# Nanobody substitutions against a Micrococcales cysteine methyltransferase

The target is a cysteine methyltransferase from Micrococcales, possibly one domain of it, and the binder is a nanobody. All structures and binding effects here are model predictions, not experimental findings.

Target: MGMIDEVRAIVAAIPAGSVATYGEIGRILGISPRQAGRAVSLLDEDVPTWRVVYAHGAPGPCHDGKAGALLKAEGVPFRNSHVDMTKIHANQPNNGGGVSRFPLPR

Starting nanobody: EVQLVESGGGLVQPGGSLRLSCTASGMISRILMMGWYRQAPGNQRELAATIVNGGKTIYADSVKGRFTISRDKNTVYLQMNSLKPEDTAVYYCHLLIDGGTILLEQYWGQGTQVTVSS

Computed backbone of the complex, before any changes:
């Protein structure tokens, strides 16, 4: 199971009406946002790659530029051509656990 | 705080079976994926099996047909059949949740040893 399959699993898990950033995926997997972006670009159409956006809410280049329209159809809030990241992250998480301290493989 | 409680590891002969379980407790928001990673000595940790939101299951090629993952609410199970020495590893429960402000929050179990040896 390679890095692309791990990225596929995370992207498949993003629910409709939500987005994740390339940086967030990178943090989860211990890779750079650029590595995450490359992996997302290699995924098939059977996972919701349009739900992965740049840090400031710009939709990714997938689906021939139709990612923004797909996000709007799912109810994702926009400010002009960008996802309104402030509305997506409106609730404060009550997170006591954080990230596991068990070592990740290199 | 979220806690993951794992059970079911152990020593088994080749061809044998084990069933792992992991229960998430605490303040659990929407579960995005829940499953198992494994790390064999000298290797990088790899995804073995997971269930993503919506019910889709994803397996490593090396375990397809032998492992079955299932989930009941906050508990995930891994039925491991036809075990091989290559399945020897520490198996880590993995939880990914929607944390609200931080969409992707991950949690790890402490790991359970599975040893397949004659």
């Amino acid at each position: 199971m390679g890095m692309i399959d791990e990225v596929r699993a995370i992207v498949a898990a993003i629910p409709a009406g939500s987005v994740a950033t390339y940086g967030e995926i990178g943090r989860i997997l211990g890779i750079s946002p650029r590595q995450a972006g490359r992996a997302v670009s290699l995924l098939d159409e059977d996972v919701p790659t349009w739900r992965v956006v740049y840090a400031h809410g710009a939709p990714g280049p997938c689906h021939d530029g139709k990612a923004g329209a797909l996000l709007k159809a799912e109810g994702v809030p926009f400010r002009n051509s960008h996802v309104d990241m402030t509305k997506i992250h409106a609730n404060q998480p009550n997170n006591g656990g954080g990230v596991s301290r068990f070592p990740l493989p290199r | 705080e979220v806690q993951l409680v794992e059970s079911g590891g152990g020593l088994v002969q080749p061809g044998g079976s084990l069933r792992l379980s992991c229960t998430a407790s605490g303040m659990i928001s929407r579960i995005l994926m829940m499953g198992w990673y494994r790390q064999a000595p000298g290797n990088q940790r790899e995804l073995a099996a997971t269930i993503v939101n919506g019910g889709k299951t994803i397996y490593a090629d090396s375990v397809k047909g032998r492992f079955t993952i299932s989930r009941d609410k906050n508990t995930v199970y891994l039925q491991m059949n036809s075990l091989k020495p290559e399945d020897t590893a520490v198996y880590y429960c993995h939880l990914l949740i929607d944390g609200g402000t931080i969409l992707l929050e991950q949690y790890w179990g402490q790991g359970t040893q599975v040893t397949v040896s004659s």

Numbering is sequential along each chain, not by an antibody scheme. In the starting pose, the binder's CDR1 rests on target Ala9, Ile10 and Pro15, and CDR2 lies along the helix carrying Ala9, Ala12 and Ala13. CDR3 reaches target Ile10, Ala20 and the helix spanning Glu24 to Ile28. Framework Tyr37 hydrogen-bonds to target Glu6.

Each trial makes substitutions in the parent, the best binder so far, and is compared with it.

## The CDRs and the target's loops

Trial 1. Binder Arg30 in CDR1 packs against target Pro15, while Lys56 in CDR2 grazes target Asp46 and Val47. Is predicted binding tighter, looser or the same with Arg30→Tyr + Lys56→Phe?

Result: Much looser. No reliable pose emerges. Two flexible, positive side chains become rigid aromatics together, so neither change can be singled out.

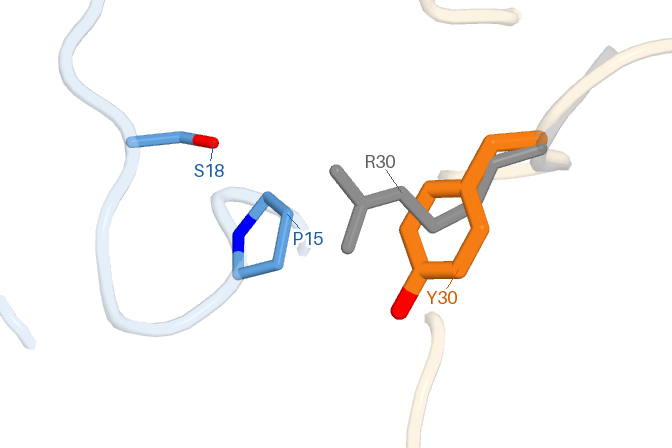
Arg30→Tyr on the parent's pose near target Pro15 and Ser18, with the old side chain gray, the new one orange and the target blue. The close-ups each come from a single predicted structure, whose polar contacts are dashed; a bond that most other predictions lack is treated as absent in the text.

Trial 2. In CDR3, Gly99 and Gly100 brush target Pro93 and His89 respectively. Does the Gly99→Glu + Gly100→Ser variant hold the target as well in the model?

Result: No, far less well. Its placement is uncertain. Glycine permits backbone turns that other residues resist, which this loop may need.

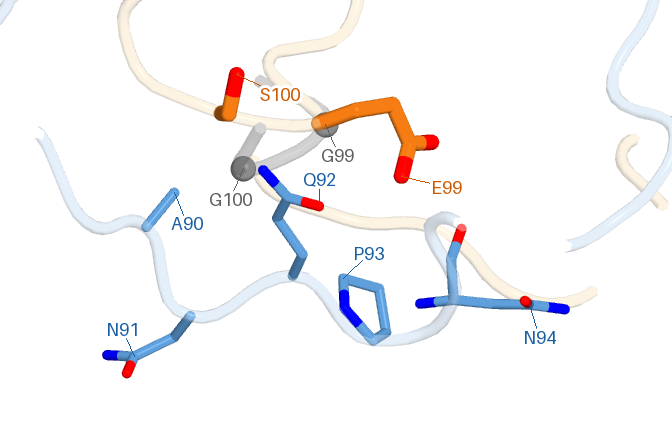
Gly99→Glu + Gly100→Ser beside target Ala90 through Asn94.

Trial 3. CDR3's Asp98 lightly touches target Ser18, and Thr101 skims target His89 and Pro93. What is the predicted verdict on Asp98→Gln + Thr101→Arg?

Result: Beneficial, and this becomes the parent. Gln98 hydrogen-bonds to target Ser18, Arg101 finds no steady partner, and binder Met33 leaves target Ile10. Glutamine's longer reach may help, but its effect is not separated from the arginine's.

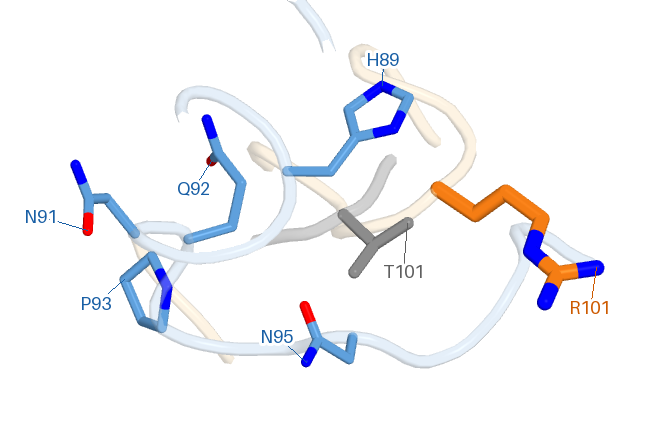
Thr101→Arg near target His89, Gln92 and Pro93.

## Along the target's helices

Trial 4. CDR3's Leu104 packs against target Glu24 and Ile28, and its backbone hydrogen-bonds to target Arg27. In the computational model, does Leu104→Val tighten or loosen the complex?

Result: It loosens the complex greatly, leaving no dependable pose. Valine is hydrophobic too, but probably too short to fill leucine's place against the helix.

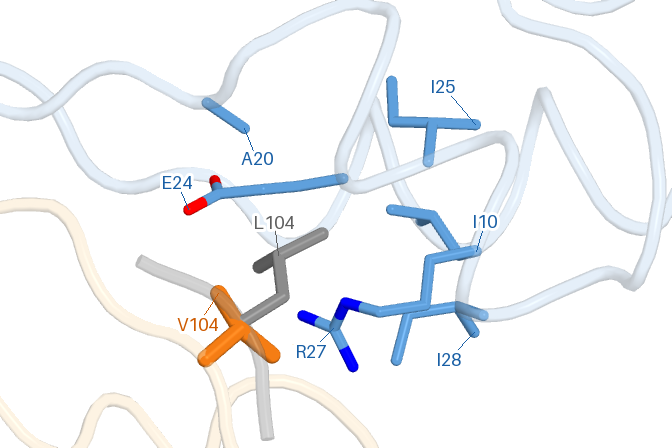
Leu104→Val on the parent's pose near target Glu24, Arg27 and Ile28.

Trial 5. CDR1's Met33 rests on target Ala9, and CDR3's Ile102 only grazes target Glu24. Is Met33→Leu + Ile102→Phe expected to strengthen or weaken the complex?

Result: It strengthens the predicted complex greatly and becomes the parent. Leu33 keeps the Ala9 contact, and Phe102 packs against target Glu24 and Arg27. The pose shifts, bringing binder Val52 onto target Ala12. A broad ring plausibly suits the carbon stems of those charged side chains, though Leu33 may also contribute.

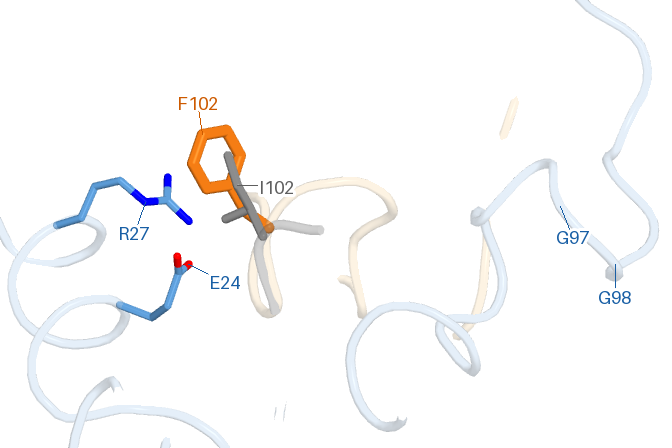
Ile102→Phe beside target Glu24 and Arg27.

Trial 6. CDR2's Ile58 lies against target Asp5, Arg8 and Ala9. How does predicted affinity change with Ile58→Pro?

Result: It falls steeply. The binder moves and Pro58 meets target Glu6 instead. Binder Tyr37 loses its hydrogen bond to Glu6, and binder Phe102 leaves target Glu24. Proline has less reach and no backbone NH, so it may disturb both the packing and its own strand.

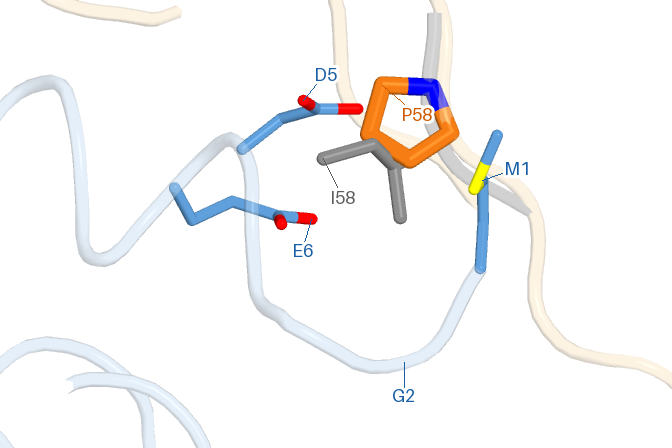
Ile58→Pro near target Asp5 and Glu6, with the parent laid onto the variant's pose.

## CDR1 and CDR3 across the site

Trial 7. In CDR1, Ser29 brushes target Pro93 and Leu32 packs against target Pro15. Does Ser29→His + Leu32→Val give tighter, looser or the same modelled binding?

Result: Much looser, with no trustworthy pose. Valine may fall short of the target's proline, or histidine may crowd the loop.

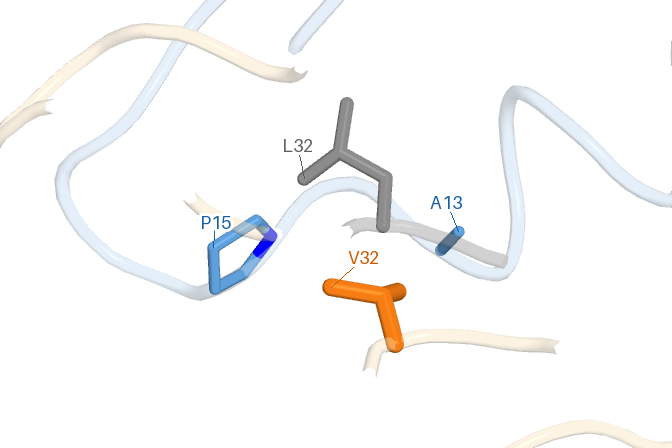
Leu32→Val near target Ala13 and Pro15.

Trial 8. Binder Ser29 skims target Pro93, while binder Leu104 now covers target Ala20, Glu24, Ile25 and Ile28. Is the Ser29→Phe + Leu104→Ala variant predicted to hold on as well?

Result: No, far less well. Phe29 only grazes target Asn95, and Ala104 hardly reaches target Ile28. In the altered pose, binder Leu96, Gln98 and Gln106 also lose contacts. As with valine, a smaller residue 104 is the likely problem, though Phe29 may share responsibility.

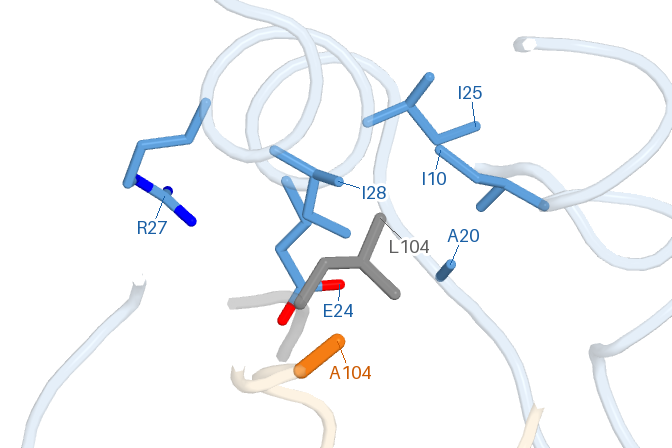
Leu104→Ala among target Ala20, Glu24, Ile25 and Ile28.

Trial 9. Binder Arg30 rests on target Pro15, and CDR3's Gln106 packs against target Ile28 and hydrogen-bonds to its backbone. What is the computed verdict on Arg30→Gln + Gln106→Val?

Result: Detrimental. Gln30 has no lasting contact, and Val106 keeps the packing but cannot supply the hydrogen bond. The pose shifts, adding framework contacts but costing binder Leu103 and Leu104 some of theirs. The missing bond may have helped position CDR3, although either substitution could be responsible.

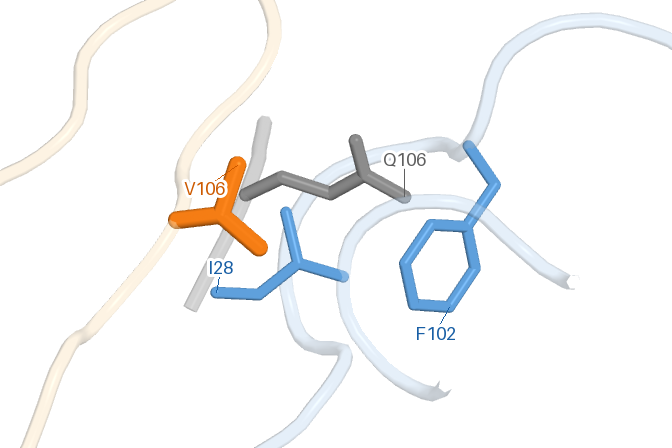
Gln106→Val near target Ile28 and Phe102.

Trial 10. Binder Lys56 now forms a salt bridge with target Asp46, and Gln98 bonds to target Ser18 and touches Pro93. Does Lys56→Thr + Gln98→Pro tighten or loosen the modelled complex?

Result: Neither; it fares about the same, and the parent stays. The salt bridge and Ser18 bond vanish, but Pro98 keeps target Pro93 and makes a backbone hydrogen bond to target Asn95. The pose shifts, and binder Leu104 loses some packing. New contacts, including framework ones with target Pro105, may offset the losses.

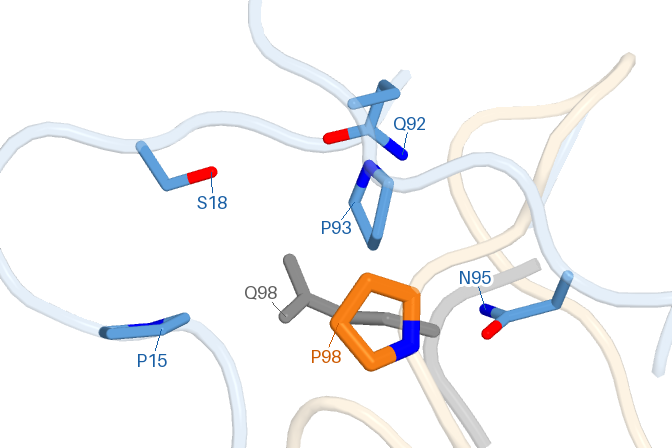
Gln98→Pro near target Ser18, Pro93 and Asn95.

Trial 11. Binder Leu104 sits among target Ala20, Glu24, Ile25 and Ile28. Is Leu104→Lys predicted to strengthen or weaken the complex?

Result: It weakens it greatly, and the model finds no convincing pose. Despite the nearby glutamate, the patch is largely nonpolar and probably suits a branched hydrocarbon better than a charge.

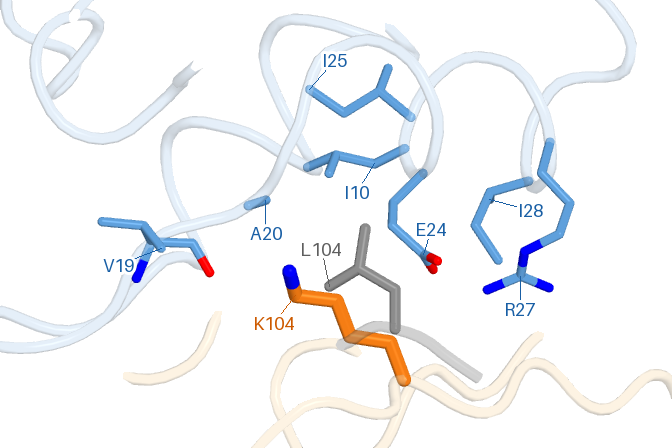
Leu104→Lys on the parent's pose near target Ala20, Glu24, Ile25 and Ile28.

Trial 12. In CDR1, binder Ile28 has no steady partner and Leu32 touches target Pro15. What happens to predicted affinity with Ile28→Leu + Leu32→Thr?

Result: It falls sharply. Leu28 is also unengaged, and Thr32 meets target Ala13 instead. The binder shifts, and its Arg30, Phe102 and Leu103 lose contacts. Both valine and threonine shorten residue 32, suggesting that reach matters, but neither is tested alone.

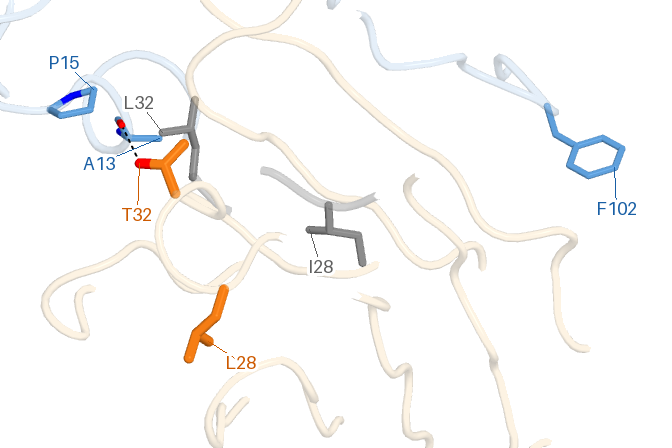
Ile28→Leu + Leu32→Thr near target Ala13, Pro15 and Phe102.

## CDR3 and its surroundings

Trial 13. CDR3's Leu96 bridges target Ile10 and Ile28. Is computed binding tighter, looser or the same with Leu96→Met?

Result: Much looser. Met96 touches both isoleucines, but the pose changes: binder Leu47 leaves target Glu6, and Leu103 leaves target Ala20 and His89. An unbranched, flexible chain may seat the binder differently.

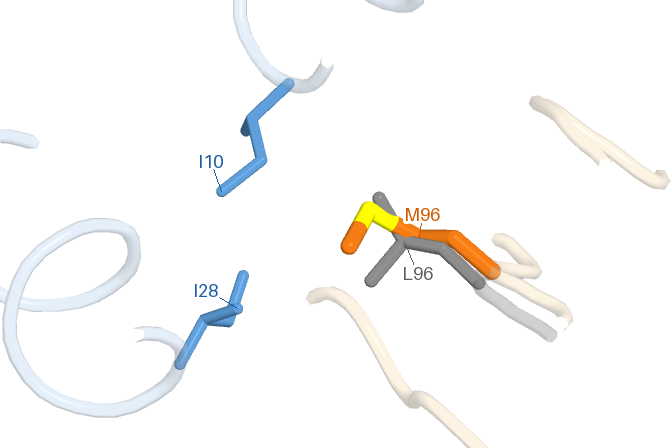
Leu96→Met beside target Ile10 and Ile28.

Trial 14. Binder Glu105 grazes target Ile28, whose backbone accepts a hydrogen bond from binder Gln106. Does the Glu105→Tyr + Gln106→Trp variant hold on as well in the prediction?

Result: No, far less well, and no pose is credible. The large rings may crowd the helix end. As with valine, glutamine's bonding amide is also gone, though Tyr105 could contribute.

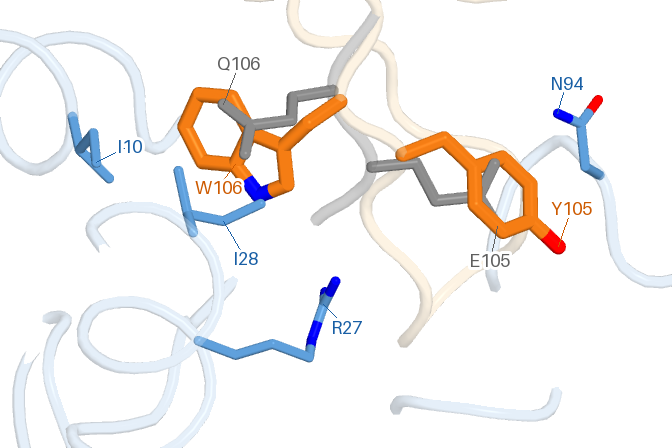
Glu105→Tyr + Gln106→Trp on the parent's pose near target Arg27 and Ile28.

Trial 15. Binder Leu96 contacts both target Ile10 and Ile28. What is the model's verdict on Leu96→Ile?

Result: Detrimental. Ile96 retains only target Ile10. Binder Leu33 gains that contact too, while Leu104 loses target Ile25. Together with the methionine result, this suggests that leucine's shape matters beyond its hydrophobicity.

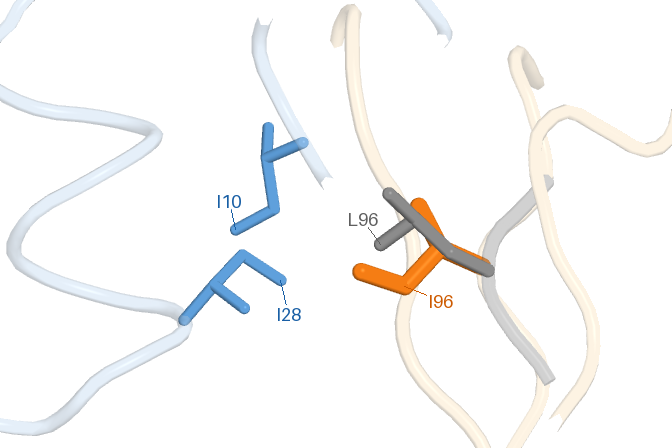
Leu96→Ile beside target Ile10 and Ile28.

Trial 16. The backbone of binder Gly99 now hydrogen-bonds to target Gln92. Does Gly99→Leu tighten or loosen the predicted complex?

Result: It loosens it. Leu99 only brushes Gln92. The pose shifts so that binder Arg101 bonds to the backbone of target Gly17 and Val19, but Leu103 and Leu104 leave target Ala20. A side chain here probably reshapes the turn, consistent with trial 2.

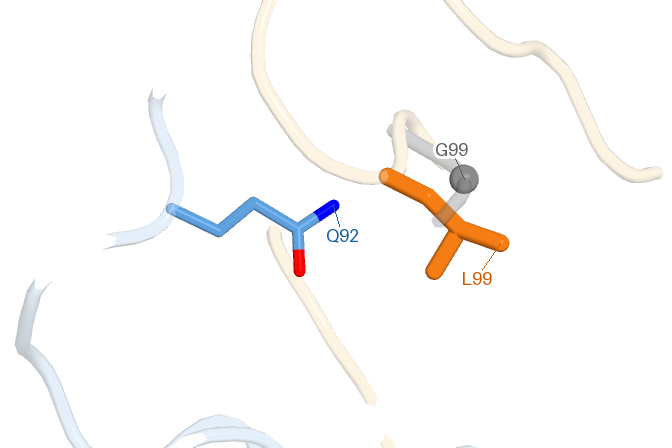
Gly99→Leu beside target Gln92.

## The edge of CDR1

Trial 17. Binder Gly26 has no steady contact with the target. Is Gly26→Asp expected to strengthen or weaken the complex?

Result: It strengthens the predicted complex and is kept. Asp26 has no steady partner either, and binder Arg30 leaves target Pro15. The contacts do not explain the gain.

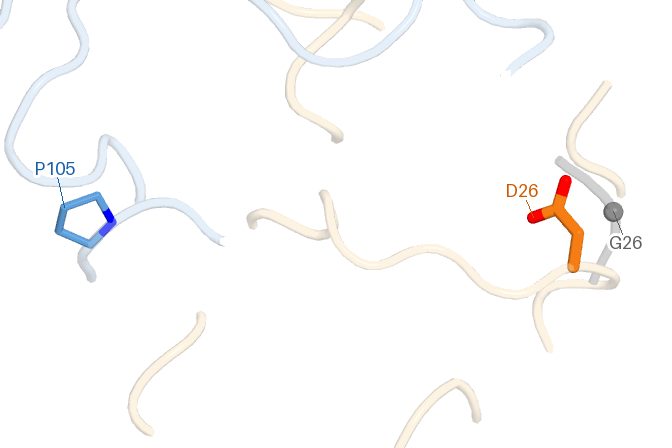
Gly26→Asp with target Pro105.

## What this target wants

The best design comes from trial 17 and carries Gly26→Asp + Met33→Leu + Asp98→Gln + Thr101→Arg + Ile102→Phe. Its predicted binding is far better than the start's, and its interface is modelled with confidence.

Final nanobody: EVQLVESGGGLVQPGGSLRLSCTASDMISRILLMGWYRQAPGNQRELAATIVNGGKTIYADSVKGRFTISRDKNTVYLQMNSLKPEDTAVYYCHLLIQGGRFLLEQYWGQGTQVTVSS

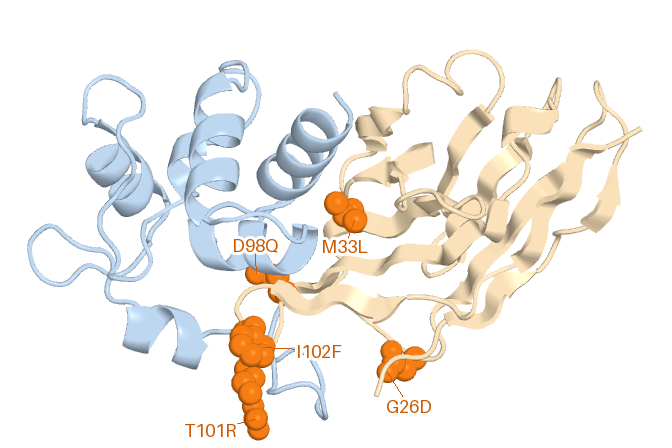
The final complex, with the target pale blue, the binder pale orange and the substituted side chains as orange spheres.

The predictions favor a hydrophobic CDR3 core. Binder Leu96 spans target Ile10 and Ile28, and Leu104 covers target Ala20, Glu24 and Ile28; no replacement tried matches either leucine. Beside them, Phe102 lays its ring on target Glu24 and Arg27, and Leu103 reaches from target Val19 to His89 and Gln92.

Nonpolar binder residues Leu32, Leu33, Val52 and Ile58 cover the target's Asp5 to Ala13 helix, with Tyr37 bonding to target Glu6. Glycine is favored at binder position 99, against target Gln92, and less certainly glutamine at 106, against the target's Ile28 backbone. Binder positions 56 and 98 appear more tolerant.

The predictions argue against shrinking, charging or reshaping the core leucines, adding a side chain at 99, or placing proline at 58. Paired trials also caution against shortening residue 32 or putting bulky aromatics at 105 and 106.